An antibody Fv modelled against a resolvase helix-turn-helix domain

The starting design was an antibody Fv placed against a largely helical target, a resolvase HTH domain-containing protein from an uncultured Gammaproteobacteria bacterium. The structures and binding effects described here were all computed, and none was measured. Residues are numbered sequentially along each chain, not by an antibody scheme.

Target sequence: MDEIKQLKKQTKLMRKKRYYKSKLEPKRSKLLLMHSKGASIAEIQRWLLSERIKVNYSTVYRFIKG

Starting Fv: VH: QVQLQESGPGLVKPSETLSLTCTVSGGSINDDLYDYTWIRQSPGKGLEWIGHIDGNEDTTYNPSLKSRLTISIDTSKTQFSLKLSSVTAADTAIYYCVRINLRLESTIWGQGTMVTVSS VL: DIQMTQSPSSLSASVGDRVTITCQASQDIIINLNWYQQKPGKAPKLLIYDRSRLQTGVPSRFSGSGSGTDFTFTISSLQPEDIATYFCQHSQRGIWAFGGGTKVEIK

Predicted complex (target, then binder):
């Protein structure tokens, strides 16, 4: 039972990662450039929202910095 | 006044599994704001990052250790742990647990615990 | 793997001196470089993140600069309490690596 629960959790996380990859990856060069020129993670998150991409702060942080 | 404390055996035999726990006190584990990190330090290799885990249990491991490494988190006990299998003398080090607040760019380190791998 | 080459491994300077430590990454890490201070018997402490941003409470005599593969850490006027070992660290793509450290002493 716990093994099936873990497998379903992994599937959900993989689907979430594919979604963010499809929305963020095309913008990777621009996002990295914005950060290197002094944009904060919060400012980048706000810019992504203006581009109709809603992602959590930690998602943006990990995409840009780690 | 969040504090981190490493615990576990200080002596581990070669080929066995090193197992450490970090207890986070004075705060809670938060899925979106924190990375929970293990770092070790030895005279021969200096500071070496081991890996991260977040509150969603998403892990990132040092590629050089990945095949031997498991990091886990227990949000109900505010603890995270390290298991490193098949240890050798090269794994002798001071092990630190670290919490990173992603929003504040702040780190909180444990005191460190010495682990010696020896027969 | 991105390797970090830090130099010098040690230095000795007088109070008030300008101290410069360099770190070179084996690949372009843009600005994803941090600097840590470790005093004897203590855990490392983050001083600078994202190449040049000072962590809260860090004195302004500490600074960082550079980009790409070449980075510099500077103490503009060395103080007695700055006796420590300093480390660079990259964090690109979720992977961390530390430089070998620079031990700073007062002569």
């Amino acid at each position: 039972m716990d093994e099936i629960k873990q497998l379903k959790k992994q599937t959900k996380l993989m689907r979430k990662k594919r979604y963010y990859k499809s929305k963020l990856e095309p913008k990777r060069s621009k996002l990295l450039l914005m950060h290197s020129k002094g944009a904060s993670i919060a400012e980048i998150q706000r810019w992504l929202l203006s581009e109709r991409i809603k992602v959590n702060y930690s998602t943006v942080y990990r995409f840009i910095k780690g | 006044q969040v504090q981190l404390q490493e615990s576990g055996p200080g002596l581990v035999k070669p080929s066995e599994t090193l197992s450490l726990t970090c207890t986070v006190s004075g705060g809670s584990i938060n899925d979106d704001l924190y990375d929970y990190t293990w770092i070790r330090q030895s005279p021969g290799k200096g500071l070496e990052w081991i890996g991260h885990i977040d509150g969603n249990e998403d892990t990132t491991y040092n590629p050089s250790l990945k095949s031997r490494l498991t990091i886990s988190i227990d949000t109900s006990k505010t603890q995270f742990s390290l298991k490193l299998s098949s240890v050798t003398a090269a794994d002798t080090a001071i092990y630190y647990c670290v919490r990173i607040n992603l929003r504040l760019e702040s780190t909180i380190w444990g005191q460190g615990t010495m682990v010696t791998v020896s027969s | 793997d991105i390797q970090m080459t830090q130099s010098p491994s040690s230095l000795s300077a007088s109070v008030g001196d300008r101290v410069t430590i360099t770190c070179q990454a084996s690949q372009d890490i843009i600005i994803n470089l941090n600097w840590y201070q470790q005093k004897p018997g203590k855990a490392p402490k983050l001083l600078i993140y994202d190449r040049s941003r000072l962590q809260t409470g860090v004195p302004s005599r500490f600074s960082g600069s550079g980009s790409g593969t070449d980075f510099t850490f500077t103490i503009s006027s060395l103080q007695p309490e700055d006796i420590a070992t300093y480390f660079c660290q990259h964090s690109q793509r979720g992977i961390w690596a530390f430089g070998g450290g620079t031990k700073v002493e007062i002569k």

The heavy chain met basic target residues with acidic side chains. Heavy-chain Asp35 and Asp54 formed salt bridges with target Arg62, while heavy-chain Glu57, Asp58 and Glu105 paired with target Lys9, Lys17 and Lys65, respectively. In CDR-H3, Leu102 lay against target Ser58 and Tyr61, and Arg103 against target Tyr57. Light-chain Ile30 and Ile31 covered the helix bearing target Leu32, His35 and Ser36. Light-chain Asp50 reached target His35 and Lys65, and light-chain Gly94 made a backbone hydrogen bond with target Gly66. Each mutant was built on and compared with the current lead, initially this design.

(1) Heavy-chain Asp35Ala removed a CDR-H1 carboxylate that formed a salt bridge with target Arg62. The modelled interaction became much weaker, and the starting design remained the current lead. The mutant could not be placed reliably on the target. Alanine can neither balance a guanidinium charge nor accept its hydrogen bonds, so the loss suggested that this ion pair helped anchor the Fv.

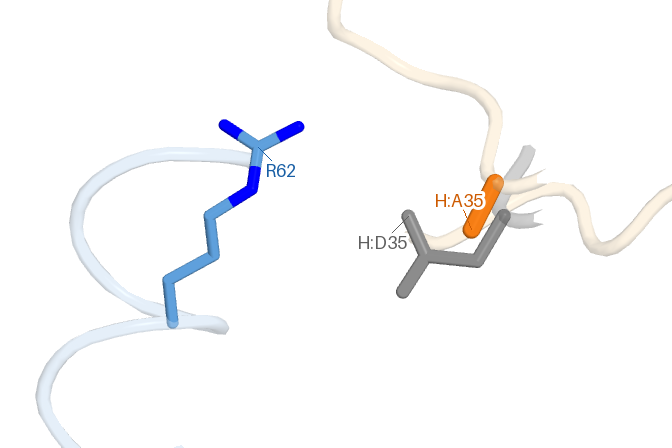
Heavy-chain Asp35Ala beside target Arg62, with the old side chain in gray, the new one in orange and target residues in blue. Throughout, dashed lines are the polar contacts of just the one model drawn; some don't hold up in repeat predictions, and the text doesn't count them.

(2) Light-chain Ile30Leu altered a CDR-L1 residue that rested on target Leu32. This strengthened the modelled interaction, and the mutant became the current lead. Leucine kept that contact and also reached target Ser36. Elsewhere, heavy-chain Asp32 gained a salt bridge with target Arg62 and light-chain Arg93 settled against target Arg28, while light-chain Arg53 lost a hydrogen bond to the backbone of target Gly38. Leucine has the volume of isoleucine but branches farther from the backbone, which probably fitted the helix surface better.

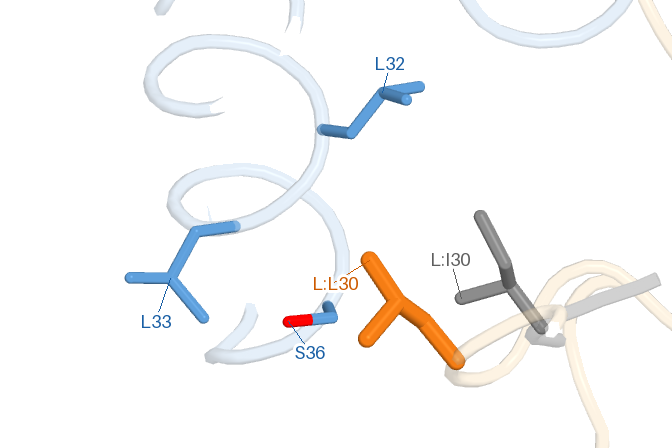
Light-chain Ile30Leu with target Leu32, Leu33 and Ser36.

(3) Heavy-chain Leu102Phe put an aromatic ring in CDR-H3, where leucine now lay against target Ser58, Tyr61 and Arg62. A much weaker modelled interaction resulted, and the substitution was dropped. No dependable binding arrangement emerged, so new contacts could not be assigned. Both residues are hydrophobic, which pointed to shape as the likely problem: the site may have been too confined for a larger, flat ring.

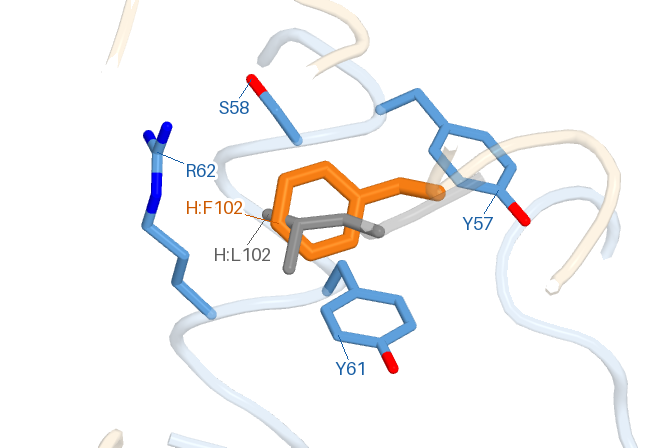
Heavy-chain Leu102Phe with target Tyr57, Ser58, Tyr61 and Arg62.

(4) Heavy-chain Tyr34Leu changed a CDR-H1 residue that hydrogen-bonded to target Arg62 through its backbone. The modelled interaction was essentially unchanged, and the current lead was kept. Leucine made only marginal contact with the arginine. Because the original bond had not involved the side chain, the tyrosine ring probably contributed little directly.

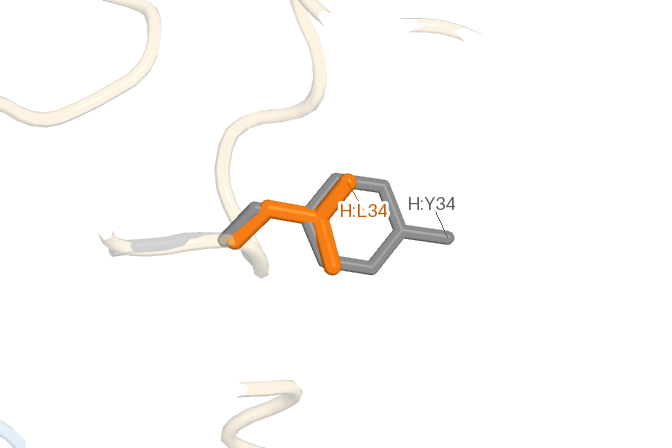
Heavy-chain Tyr34Leu, with no target residue near enough to be drawn.

(5) Light-chain Tyr49Gln replaced a framework residue that only grazed target Lys65. The modelled interaction weakened sharply, and the tyrosine was retained. The position of the mutant on the target was uncertain. Such a faint original contact did not explain so large an effect. The ring may instead have supported its neighbours, including light-chain Asp50 and the CDR-H3 loop.

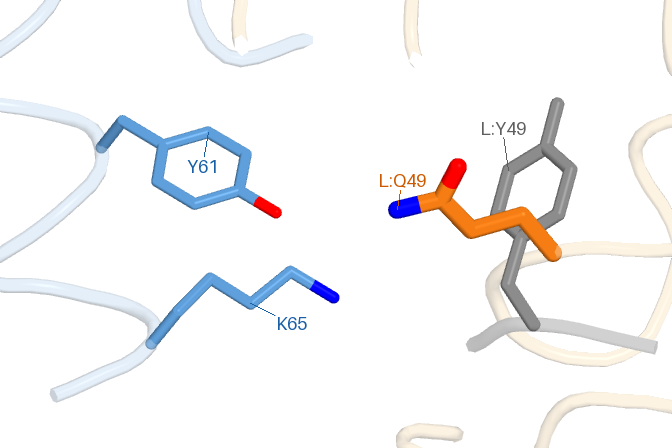
Light-chain Tyr49Gln with target Tyr61 and Lys65.

(6) Heavy-chain Asp54Gln neutralized and lengthened a CDR-H2 side chain that lay against target Arg62 and formed a salt bridge with it. The modelled interaction grew stronger, and this mutant, which also carried light-chain Leu30, became the current lead. Glutamine stayed against the arginine and hydrogen-bonded to it. Heavy-chain Asp32 exchanged its own salt bridge with that arginine for a hydrogen bond to target Asn56, and heavy-chain Asp58 came to rest on target Leu13. With heavy-chain Asp35 already supplying a countercharge, an amide may have satisfied the arginine with less crowding of negative charge.

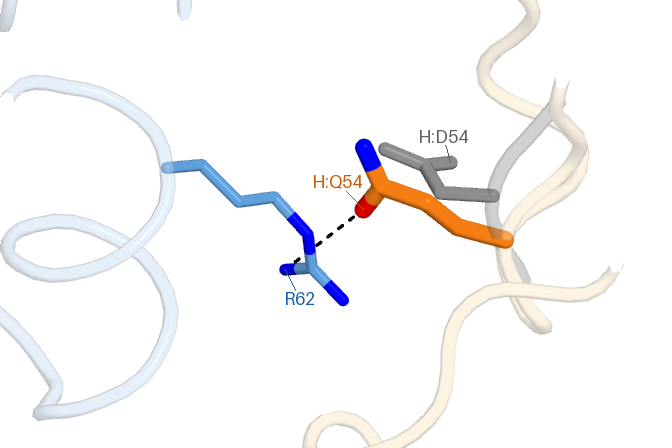
Heavy-chain Asp54Gln with target Arg62.

(7) Heavy-chain Leu102Phe was tested again, now alongside heavy-chain Gln54, with the leucine still contacting target Ser58, Tyr61 and Arg62. Once more the modelled interaction was far weaker, and the current lead stood. The mutant again lacked a reliable placement. Changing the partners of the arginine had apparently made the site no more hospitable to a ring.

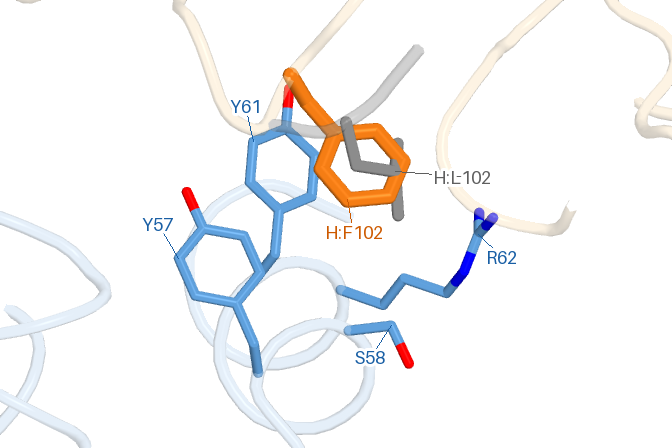
Heavy-chain Leu102Phe in the Gln54 background, with target Tyr57, Ser58, Tyr61 and Arg62.

(8) Heavy-chain Asp35Glu added a methylene group to the side chain paired with target Arg62. The modelled interaction weakened, and aspartate was kept. Glutamate preserved the salt bridge and also packed against the arginine, but the backbone of heavy-chain Tyr34 lost its hydrogen bond to that residue. Light-chain Ser91 lost a hydrogen bond to the backbone of target Gly66, and light-chain Arg93 lost a salt bridge with target Glu25. The extra length probably shifted the target slightly. Together with the alanine mutant, this suggested that both charge and reach mattered here.

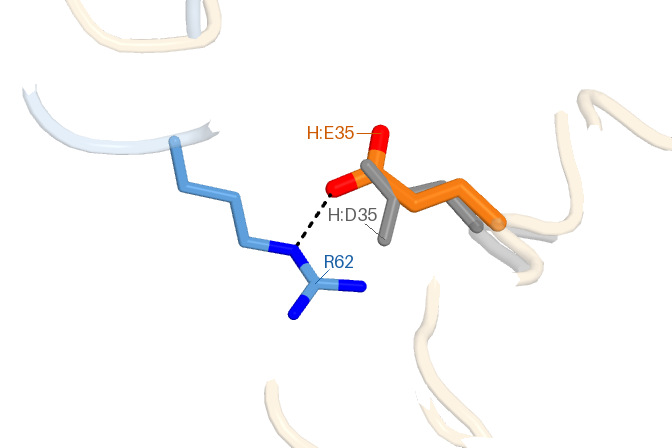
Heavy-chain Asp35Glu with target Arg62.

(9) Heavy-chain Leu102Glu introduced a negative charge where leucine touched target Ser58, Tyr61 and Arg62. The modelled interaction became much weaker, and the mutant was set aside. No trustworthy complex was obtained. Although basic target residues were nearby, a carboxylate is costly to strip of water and would replace nonpolar packing poorly. With phenylalanine also disfavoured, the site appeared to prefer a medium-sized aliphatic side chain.

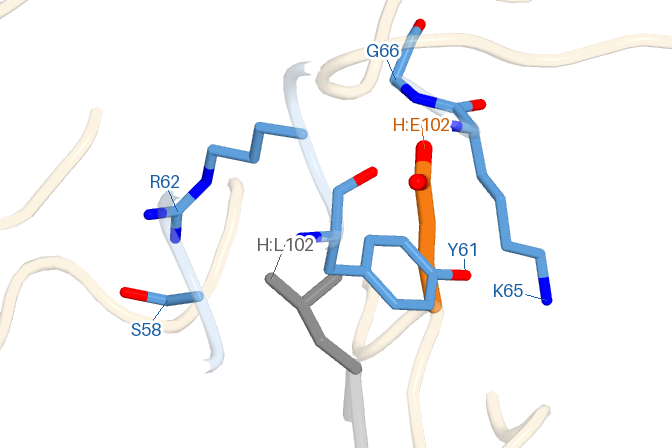
Heavy-chain Leu102Glu laid onto the earlier design's pose, with target Ser58, Tyr61, Arg62, Lys65 and Gly66.

(10) Light-chain Trp96Asp exchanged a bulky CDR-L3 residue, in only slight contact with target Gly66, for a small acidic one. The outcome was a weaker modelled interaction, leaving the current lead in place. Aspartate made no consistent contact with the target. Light-chain Ile31 gained packing against target His35, but light-chain Ser91 lost its bond to target Gly66, and light-chain Arg93 lost its salt bridge with target Glu25 and its packing against target Arg28. The tryptophan had probably held CDR-L3 in position for those contacts.

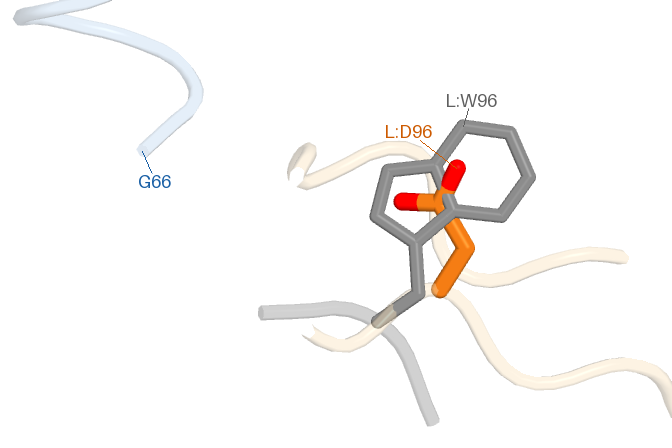
Light-chain Trp96Asp with target Gly66.

(11) Heavy-chain Asp32Ser shortened a CDR-H1 residue that hydrogen-bonded to target Asn56 and Ser58 and, through its backbone, to target Arg62. Relative to the current lead, the modelled interaction was weaker, and the substitution was not carried forward. Serine kept only the backbone bond, and the link between light-chain Ser91 and target Gly66 also disappeared. A short hydroxyl side chain probably could not bridge the polar groups that the carboxylate had reached.

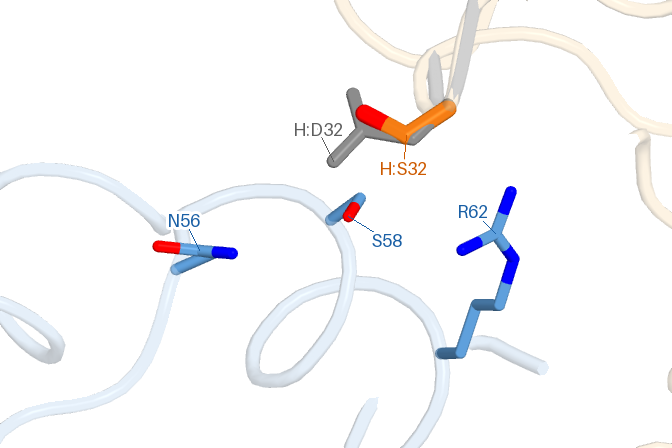
Heavy-chain Asp32Ser with target Asn56, Ser58 and Arg62.

(12) Light-chain Tyr49Glu placed an acid at the framework position where tyrosine lightly brushed target Lys65. The modelled interaction fell off steeply, so the current lead was unchanged. The mutant had no well-defined position on the target and gave no evidence of a new salt bridge. Neutral glutamine had also fared badly, making loss of the ring a likelier cause than the added charge, although the direct contacts explained neither result.

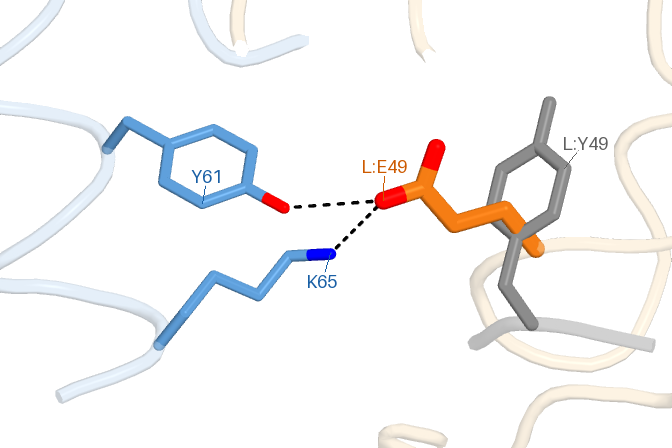
Light-chain Tyr49Glu with target Tyr61 and Lys65.

(13) Light-chain Ser91Trp enlarged a CDR-L3 residue that hydrogen-bonded to the backbone of target Lys65 and Gly66. This weakened the modelled interaction, and serine was retained. Tryptophan packed against both residues but kept the hydrogen bond only to the lysine. Light-chain Ile31 gained contact with target His35, whereas heavy-chain Asp32 lost its bond to target Asn56 and heavy-chain Asp58 lost its packing against target Leu13. The indole may have nudged the target out of register with the heavy chain.

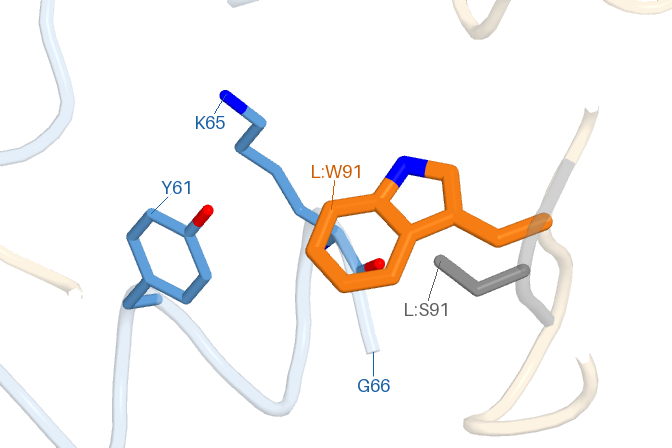
Light-chain Ser91Trp with target Tyr61, Lys65 and Gly66.

(14) Light-chain Asn32Phe replaced a polar CDR-L1 residue that scarcely reached target Ile64 and Lys65. The modelled interaction became stronger, and the mutant took over as the current lead, retaining light-chain Leu30 and heavy-chain Gln54. The ring packed against target Leu32, His35, Ser36, Ile64 and Lys65, and light-chain Asp50 gained packing against the same lysine. Phenylalanine appeared to fill a partly hydrophobic gap between target helices that asparagine had left open.

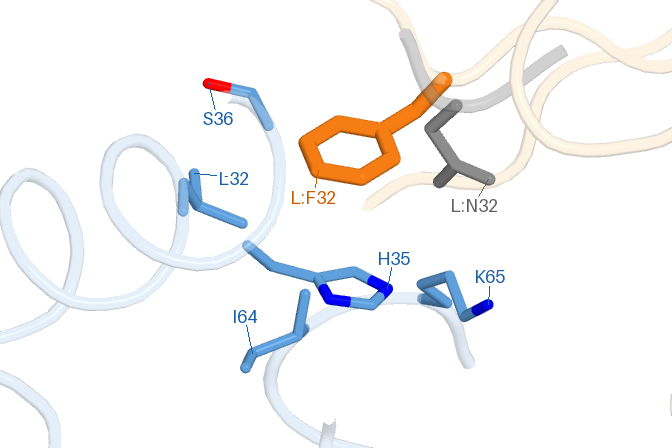
Light-chain Asn32Phe with target Leu32, His35, Ser36, Ile64 and Lys65.

(15) Light-chain Leu30Phe introduced a ring near light-chain Phe32, where leucine lay against target Leu32 and Ser36. A far weaker modelled interaction followed, and leucine was kept. The new ring touched target Ser36 but no longer packed against target Leu32. Light-chain Phe32 lost contact with target Ser36, and light-chain Ser91 lost its hydrogen bonds to the backbone of target Lys65 and Gly66. The added bulk probably crowded this surface, which had accommodated the smaller isoleucine and leucine.

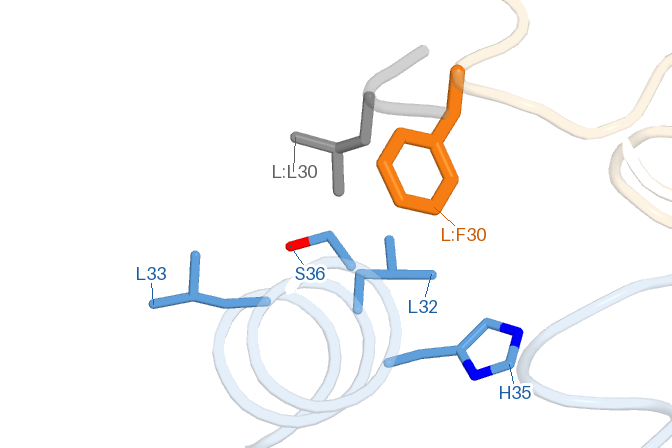
Light-chain Leu30Phe with target Leu32, Leu33, His35 and Ser36.

The best design overall was mutant 14, carrying light-chain Ile30Leu + heavy-chain Asp54Gln + light-chain Asn32Phe. Its modelled interaction was much stronger than that of the starting design, although confidence in the predicted interface was only moderate.

Final Fv: VH: QVQLQESGPGLVKPSETLSLTCTVSGGSINDDLYDYTWIRQSPGKGLEWIGHIQGNEDTTYNPSLKSRLTISIDTSKTQFSLKLSSVTAADTAIYYCVRINLRLESTIWGQGTMVTVSS VL: DIQMTQSPSSLSASVGDRVTITCQASQDILIFLNWYQQKPGKAPKLLIYDRSRLQTGVPSRFSGSGSGTDFTFTISSLQPEDIATYFCQHSQRGIWAFGGGTKVEIK

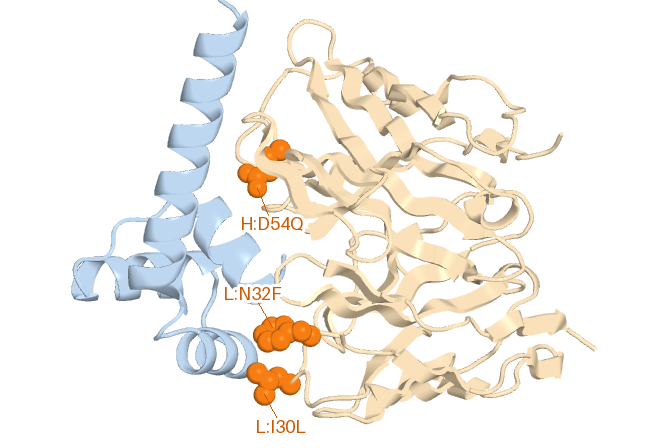
The final complex, with the target in pale blue, the Fv in pale orange and side chains that differ from the start as orange spheres.

For this target, the predictions favoured a polar network around target Arg62: a short acid at heavy-chain 35, a neutral amide at heavy-chain 54, and an aspartate at heavy-chain 32 reaching target Ser58. Beside it, heavy-chain 102 was best served by leucine lying against target Tyr61. On the helix bearing target Leu32 and Ser36, they favoured leucine at light-chain 30, with an aromatic ring at light-chain 32 spanning across to target Ile64 and Lys65. A small hydroxyl side chain at light-chain 91 suited the backbone of target Lys65 and Gly66. The acids paired with target Lys9, Lys17 and Lys65 persisted but were never varied, so their contribution remained untested.

The predictions argued against added bulk at heavy-chain 102 or light-chain 30 and 91, against an acid at heavy-chain 102, and against removing or lengthening the acid at heavy-chain 35. They also favoured keeping light-chain Tyr49 and Trp96, despite how little either touched the target. Extra size helped where there seemed to be a gap to fill, and extra negative charge was not rewarded merely because the target surface was basic.